# A minibinder on the surface of nuclear transport factor 2

The binder covers a patch of *Schizosaccharomyces pombe* nuclear transport factor 2 where strands, loops and part of a helix meet, mixing nonpolar side chains with polar and charged groups.

Target sequence: MADYNALATQFTQFYYQTFDSDRSQLSSLYREESMLSFEGAQLQGTKAIVEKLVSLPFQRVQHRISTLDAQPTGTTGSVIVMVTGELLLDEEQMAQRYSQVFHLVNNNGNYYVLNDLFRLNYG

Starting 78-residue minibinder: MSEEEMMREVRRGIRELKRAAREIEAAGGRKMSRRFVREHRRKVRRLRRIAAQLPPMDDDVIYVKHKANYLNRLLRQQ

Here is the predicted structure of the unmutated complex.
């Protein structure tokens, strides 16, 4: 499949639109085997991941993609995606920069996040 | 320092970091004093050290790290 860039772009845009609108609705994009690395600590499983995202003490979040790179991760249609971008949080006047990696796994045409690595970019 | 004491420092730190960020933003591009910058850089470093000793997925620990990062970026523009 030659369209892994289009897939990665479409998935990432959908992910952030959902996250920024209502992150409780992200549960369908994770599985029990999914892992989130957030600031160096790891969570596993849909429930743990989504509960943590919902509990984060930010009321308004807006992601802006700056760069996106994607590659297939073998022959099964799976894709690794590296995003760099900006986060606007609550009433902050200046965006904070971040990096995020998604490993998107194809399950009969339905993609889910197997691995999710998120990090603010420190100075 | 106990974990309970460190968590109290984190919660107090969140308020202090937010206040400092608001002061810089209210200045509207005017530079803060050198003492203000130095004191708040010290607070950022201290709170980062405390946060590093605490459970990383605690909501207050996550929050103080984000607010410290934000204030640090504002201070570097000074």
């Amino acid at each position: 499949m030659a369209d892994y860039n289009a897939l990665a772009t479409q998935f990432t845009q959908f992910y952030y639109q959902t996250f920024d609108s209502d992150r409780s609705q992200l549960s369908s994009l994770y599985r029990e085997e999914s892992m989130l690395s957030f600031e160096g600590a790891q969570l596993q499983g849909t429930k743990a991941i989504v509960e943590k995202l919902v509990s984060l003490p930010f009321q308004r979040v807006q992601h802006r993609i700056s760069t996106l790179d994607a590659q297939p991760t073998g022959t099964t249609g799976s894709v690794i995606v590296m995003v760099t971008g900006e986060l606007l949080l609550d009433e902050e006047q200046m965006a904070q920069r971040y990096s995020q990696v998604f490993h998107l796994v194809n399950n009969n045409g339905n993609y889910y996040v197997l691995n999710d690595l998120f990090r603010l970019n420190y100075g | 320092m106990s974990e309970e004491e460190m968590m109290r420092e984190v919660r107090r730190g969140i308020r202090e970091l937010k206040r400092a960020a608001r002061e810089i933003e209210a200045a509207g591009g005017r530079k803060m004093s050198r003492r203000f910058v130095r004191e708040h850089r010290r607070k950022v470093r201290r709170l980062r050290r405390i946060a590093a000793q605490l459970p990383p997925m605690d909501d207050d620990v996550i929050y103080v790290k984000h607010k410290a990062n934000y204030l640090n970026r504002l201070l570097r523009q000074q």

All structures are predicted, and every effect comes from a computed assessment of the interface, not a measurement. Each candidate is made from, and compared with, the baseline: the best design so far.

## E25K

Binder E25, in helix 1, lies against target Q93 and hydrogen-bonds to its backbone. Upon E25K, the complex is predicted to form less readily. Lysine only grazes Q93, and the lost hydrogen bond is a plausible cause.

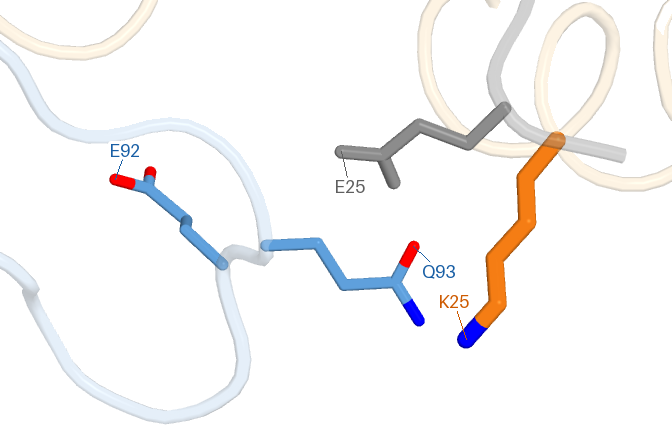
E25K, with the old side chain gray, the new one orange, and target E92 and Q93 blue. These views use one predicted model apiece and draw its polar contacts as dashes; some don't hold up in repeat predictions, and the text doesn't count them.

## H66M, N69S and Y70M

In binder helix 3, H66 contacts target F58 and L120, N69 hydrogen-bonds to target Q96, and Y70 rests on target E92, M94 and Q96. The model's output for these mutations is severely impaired binding. No reliable pose emerges, so individual effects cannot be separated.

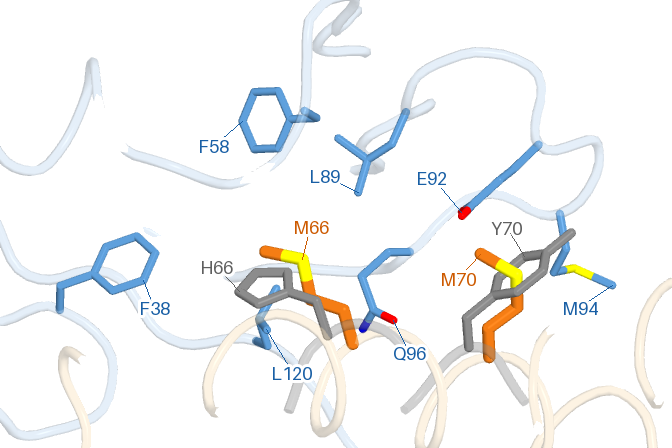
Y70M and H66M with target F58, E92, M94, Q96 and L120.

## P56W and R73F

Binder loop residue P56 touches target A41, while R73, in helix 3, meets target M94 and the A95 backbone. P56W with R73F greatly weakens predicted binding. The binder's placement becomes uncertain; either bulky ring might be hard to accommodate.

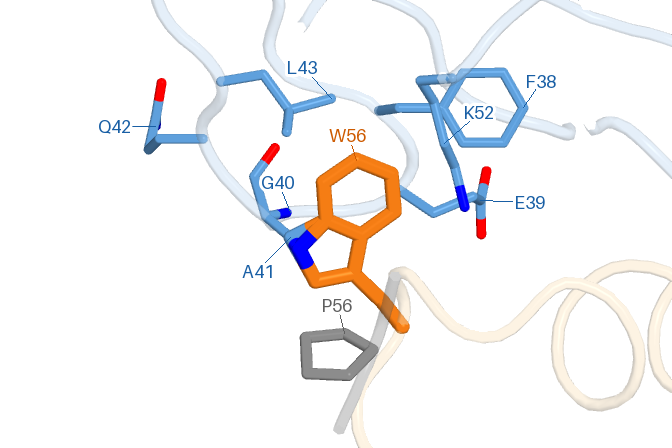
P56W near target F38, G40, A41 and K52.

## R73D

Here R73D is examined, reversing the charge of a residue that hydrogen-bonds to the target A95 backbone. Modelled binding is diminished. Aspartate loses that bond and scarcely reaches target M94, suggesting it is too short and polar for this site.

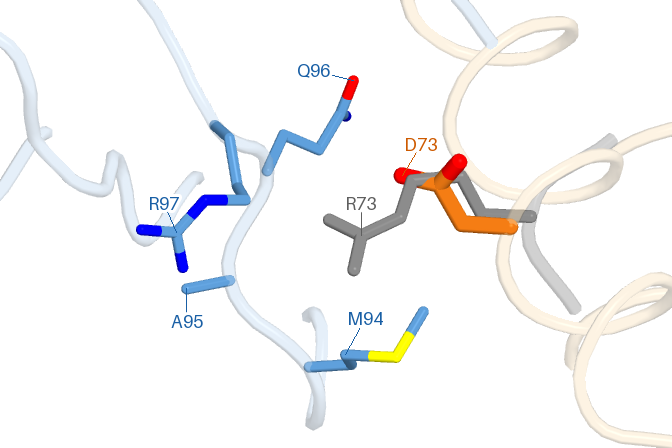
R73D beside target M94, A95 and Q96.

## Y70H and Q77M

Binder Y70 hydrogen-bonds to the backbone of target Q93 and M94; Q77, further along helix 3, only brushes M94. According to the structural model, these mutations decrease binding. Methionine gains contact with M94, and histidine keeps the ring packing but loses those two bonds, which may outweigh the gain.

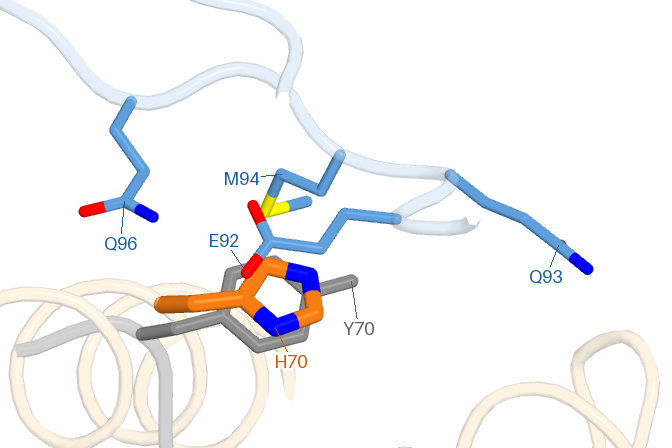
Y70H among target E92, Q93, M94 and Q96.

## E25H, R48I and Y70R

Binder E25 and Y70 both engage the target loop around Q93, while R48, in helix 2, skims target Y122. Versus the baseline, this variant is predicted to be a much weaker binder. With no dependable pose, contacts cannot identify the cause.

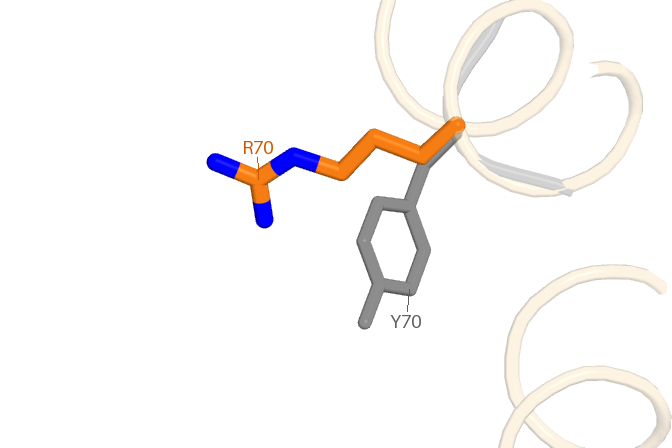
Y70R, with the old binder laid onto the new pose and no target residue close enough to draw.

## Y70W

This mutation enlarges the binder ring that rests on target E92, M94 and Q96. Upon Y70W, the complex is expected to form far less readily. The model settles on no convincing arrangement. Aromatic character alone seems insufficient, and tyrosine's shape and hydroxyl probably matter.

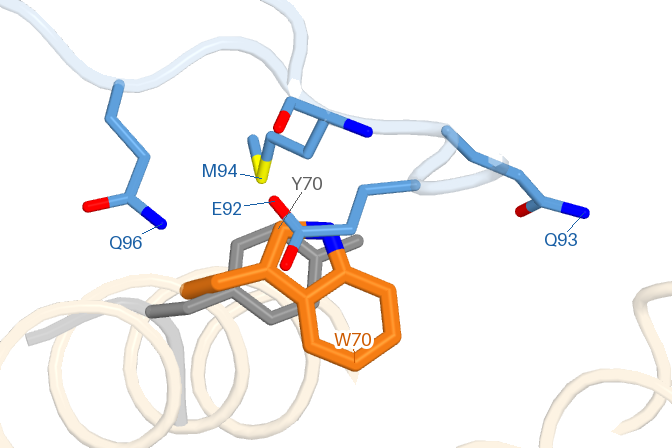
Y70W with target E92, Q93, M94 and Q96.

## M57E, Y63K and R73I

Binder loop residue M57 lies against target F38, A41, L43 and K52. In helix 3, Y63 covers target P57 and F58, and R73 meets target M94. The model reports improved binding, and this candidate becomes the baseline.

Glutamate keeps only the main-chain hydrogen bond to target K52, lysine retains target P57, and isoleucine contacts target M94 and Q96. A compact nonpolar side chain plausibly suits that methionine, but no single mutation can take the credit.

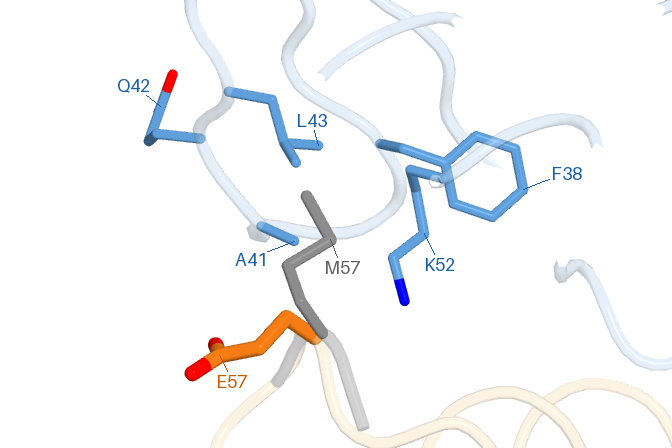
M57E near target F38, A41, L43 and K52.

## D59N

Binder D59, in helix 3, forms a salt bridge with target K52. D59N slightly improves predicted binding and is carried forward. Asparagine hydrogen-bonds to target K52 and S55, including the S55 backbone, and touches target P57. An amide both donates and accepts hydrogen bonds, which may compensate for the lost charge pair.

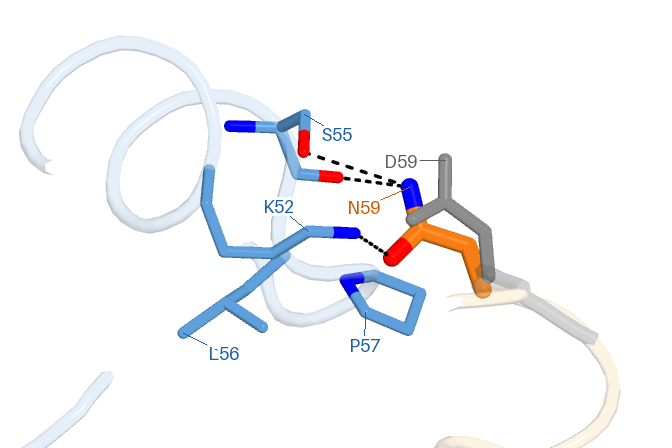
D59N beside target K52, S55 and P57.

## I62M, K67H and R76A

Here three helix 3 mutations are examined. Binder I62 sits among target F38, L56, P57 and F58, K67 pairs with target E92, and R76 hydrogen-bonds to the target G123 backbone. Computed binding is sharply diminished. Methionine contacts only target F38 and K52, and the other replacements make no lasting contact, so both packing and polar losses may contribute.

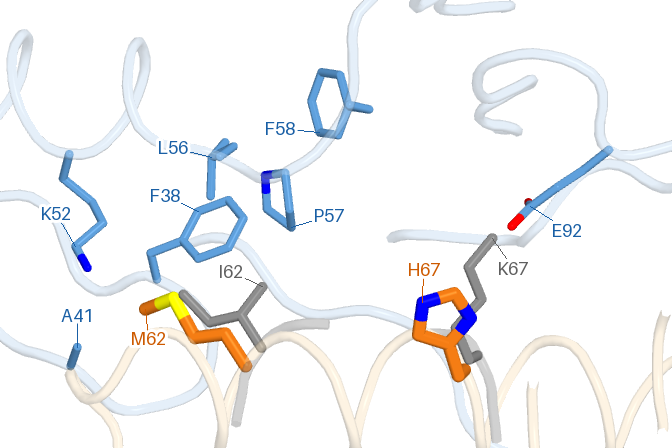
I62M and K67H with target F38, K52, L56, P57, F58 and E92.

## P56D and H66L

Binder P56 touches target G40 and A41, and H66 sits against target F58, L89 and L120. According to the structural model, P56D with H66L increases binding, and both join the baseline. Each new residue keeps its predecessor's partners. Leucine probably matches that hydrophobic cluster better than polar histidine, although its effect is not isolated.

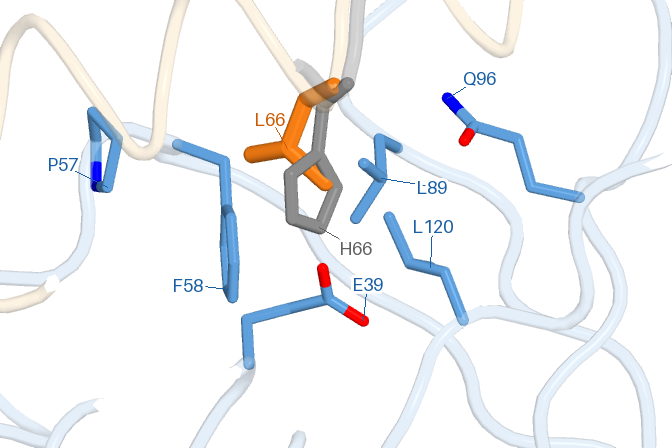
H66L among target F58, L89, Q96 and L120.

## E25R

In this baseline, binder E25 touches target Q93 without a hydrogen bond. The E25R variant is predicted to be about as good a binder, and is not adopted. Arginine only skims target E91 and Q93. Unlike E25K earlier, it has no bond to Q93 to lose, which may explain the tolerance.

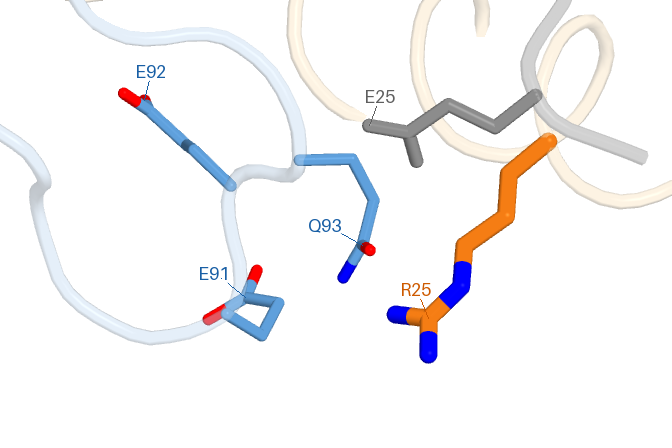
E25R near target E91, E92 and Q93.

## D56V, L66F and Q77R

Binder D56 contacts target G40 and A41, L66 occupies the hydrophobic cluster, and Q77 grazes target M94. Upon these mutations, the modelled complex forms less readily. Valine keeps the same partners, phenylalanine adds target F38, and arginine settles against M94, so the contacts do not explain the decline.

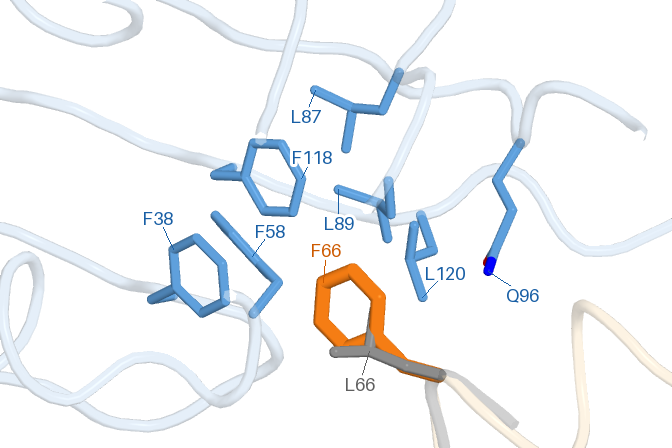
L66F among target F38, F58, L89 and L120.

## D56P, K65R and N69H

Binder D56 adjoins target G40 and A41, K65 hydrogen-bonds to the target E39 backbone near target R119, and N69 meets target Q96 and Y122. The model returns essentially unaltered binding, and the baseline stays.

Arginine gains a salt bridge with E39 but remains near the like-charged R119, while histidine bonds to the target N121 backbone. Losses elsewhere, including binder I62 against target F38, may offset these gains.

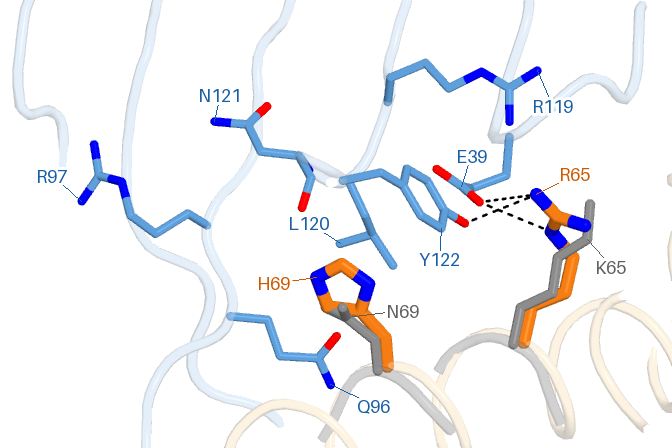
N69H and K65R with target E39, Q96, R119, N121 and Y122.

## E57F and Q77Y

Binder E57 bonds through its main chain to target K52, and Q77 hardly reaches target M94. E57F with Q77Y weakens predicted binding. The K52 bond persists and tyrosine contacts M94, but binder R76 loses its bond to target G123, a possible contributor.

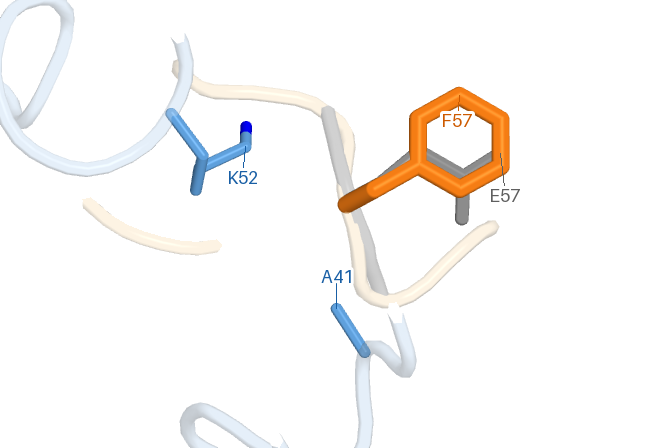
E57F near target A41 and K52.

## E57D, L66F and N69H

Here the mutations affect binder E57 at target K52, L66 in the hydrophobic cluster, and N69 at target Q96. Predicted binding is practically unaffected, and none is kept. Phenylalanine adds target F38 and F118, and histidine reaches target L120 and N121. Binder I62 loses F38, however, suggesting that packing is merely redistributed.

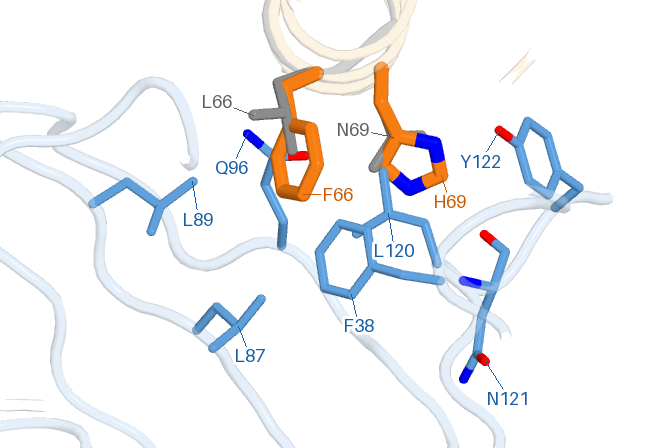
L66F and N69H with target F38, L89, Q96, L120 and N121.

## E25R and L66F

Binder E25 touches target Q93, and L66 meets target F58, L89 and L120. According to the structural model, this pair leaves binding about the same, so the baseline holds. Arginine grazes Q93 and phenylalanine again adds target F38. Since E25R alone is neutral, the ring appears tolerated without benefit.

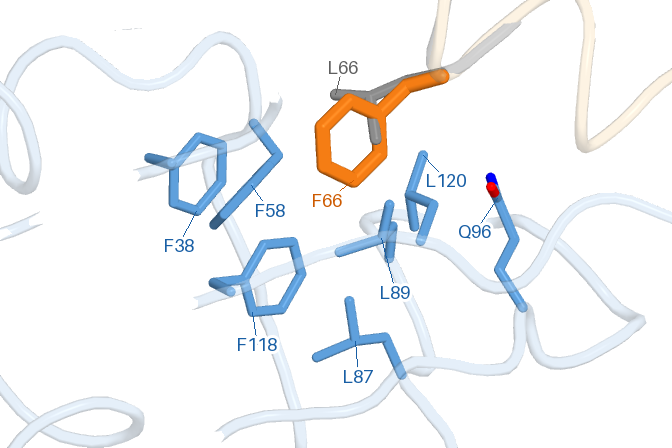
L66F beside target F38, F58, L89 and L120.

## E57W

Binder E57 engages target K52 only through its main chain. Versus the baseline, the E57W variant is expected to bind about equally well, and is not retained. Tryptophan preserves that bond and adds no packing, which probably explains the indifference.

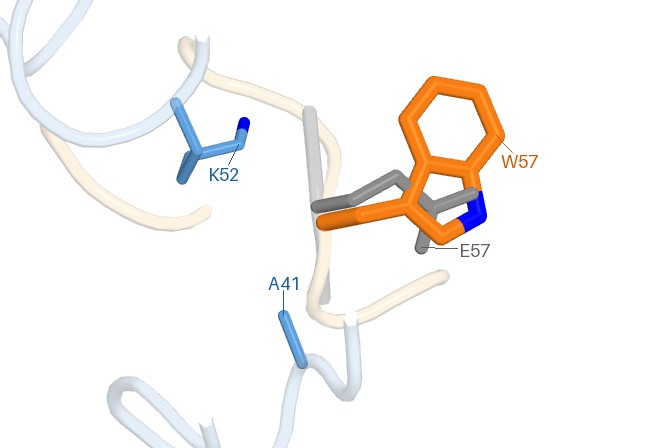
E57W near target A41 and K52.

## What the target asks of a binder

The best design carries P56D, M57E, D59N, Y63K, H66L and R73I. Its interface is confidently modelled, and its predicted binding is far better than that of the start.

Final sequence: MSEEEMMREVRRGIRELKRAAREIEAAGGRKMSRRFVREHRRKVRRLRRIAAQLPDEDNDVIKVKLKANYLNILLRQQ

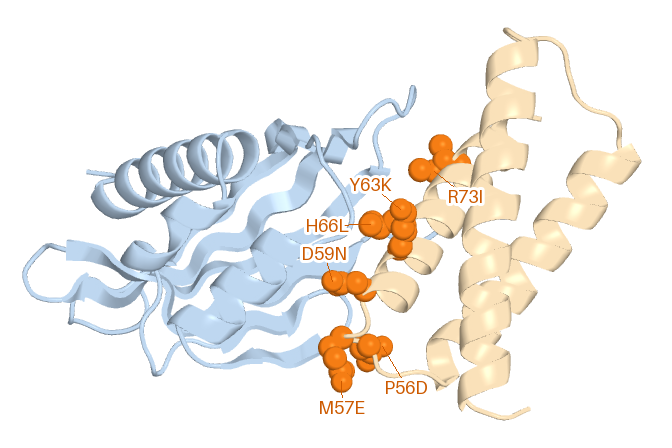
The final complex, with the target pale blue, the binder pale orange, and side chains changed from the start as orange spheres.

The predictions favor an interface carried by binder helix 3. Nonpolar side chains suit three sites: I62 against target F38, L56 and P57; L66 against target F58, L89 and L120; and I73 against target M94, though support for each comes from combined mutations. Binder position 70 favors tyrosine, which both packs against the target loop and bonds to its backbone. Every candidate replacing it fares worse.

Around this core, the predictions slightly favor an amide at binder position 59, facing target K52 and S55, and are consistent with keeping binder K67 and R76 for target E92 and G123. Binder position 57 acts through its main chain and accepts even tryptophan. The modelled results argue against aspartate at binder position 73, against changing positions 62, 67 and 76 together, and against adding bulk simply to gain contacts.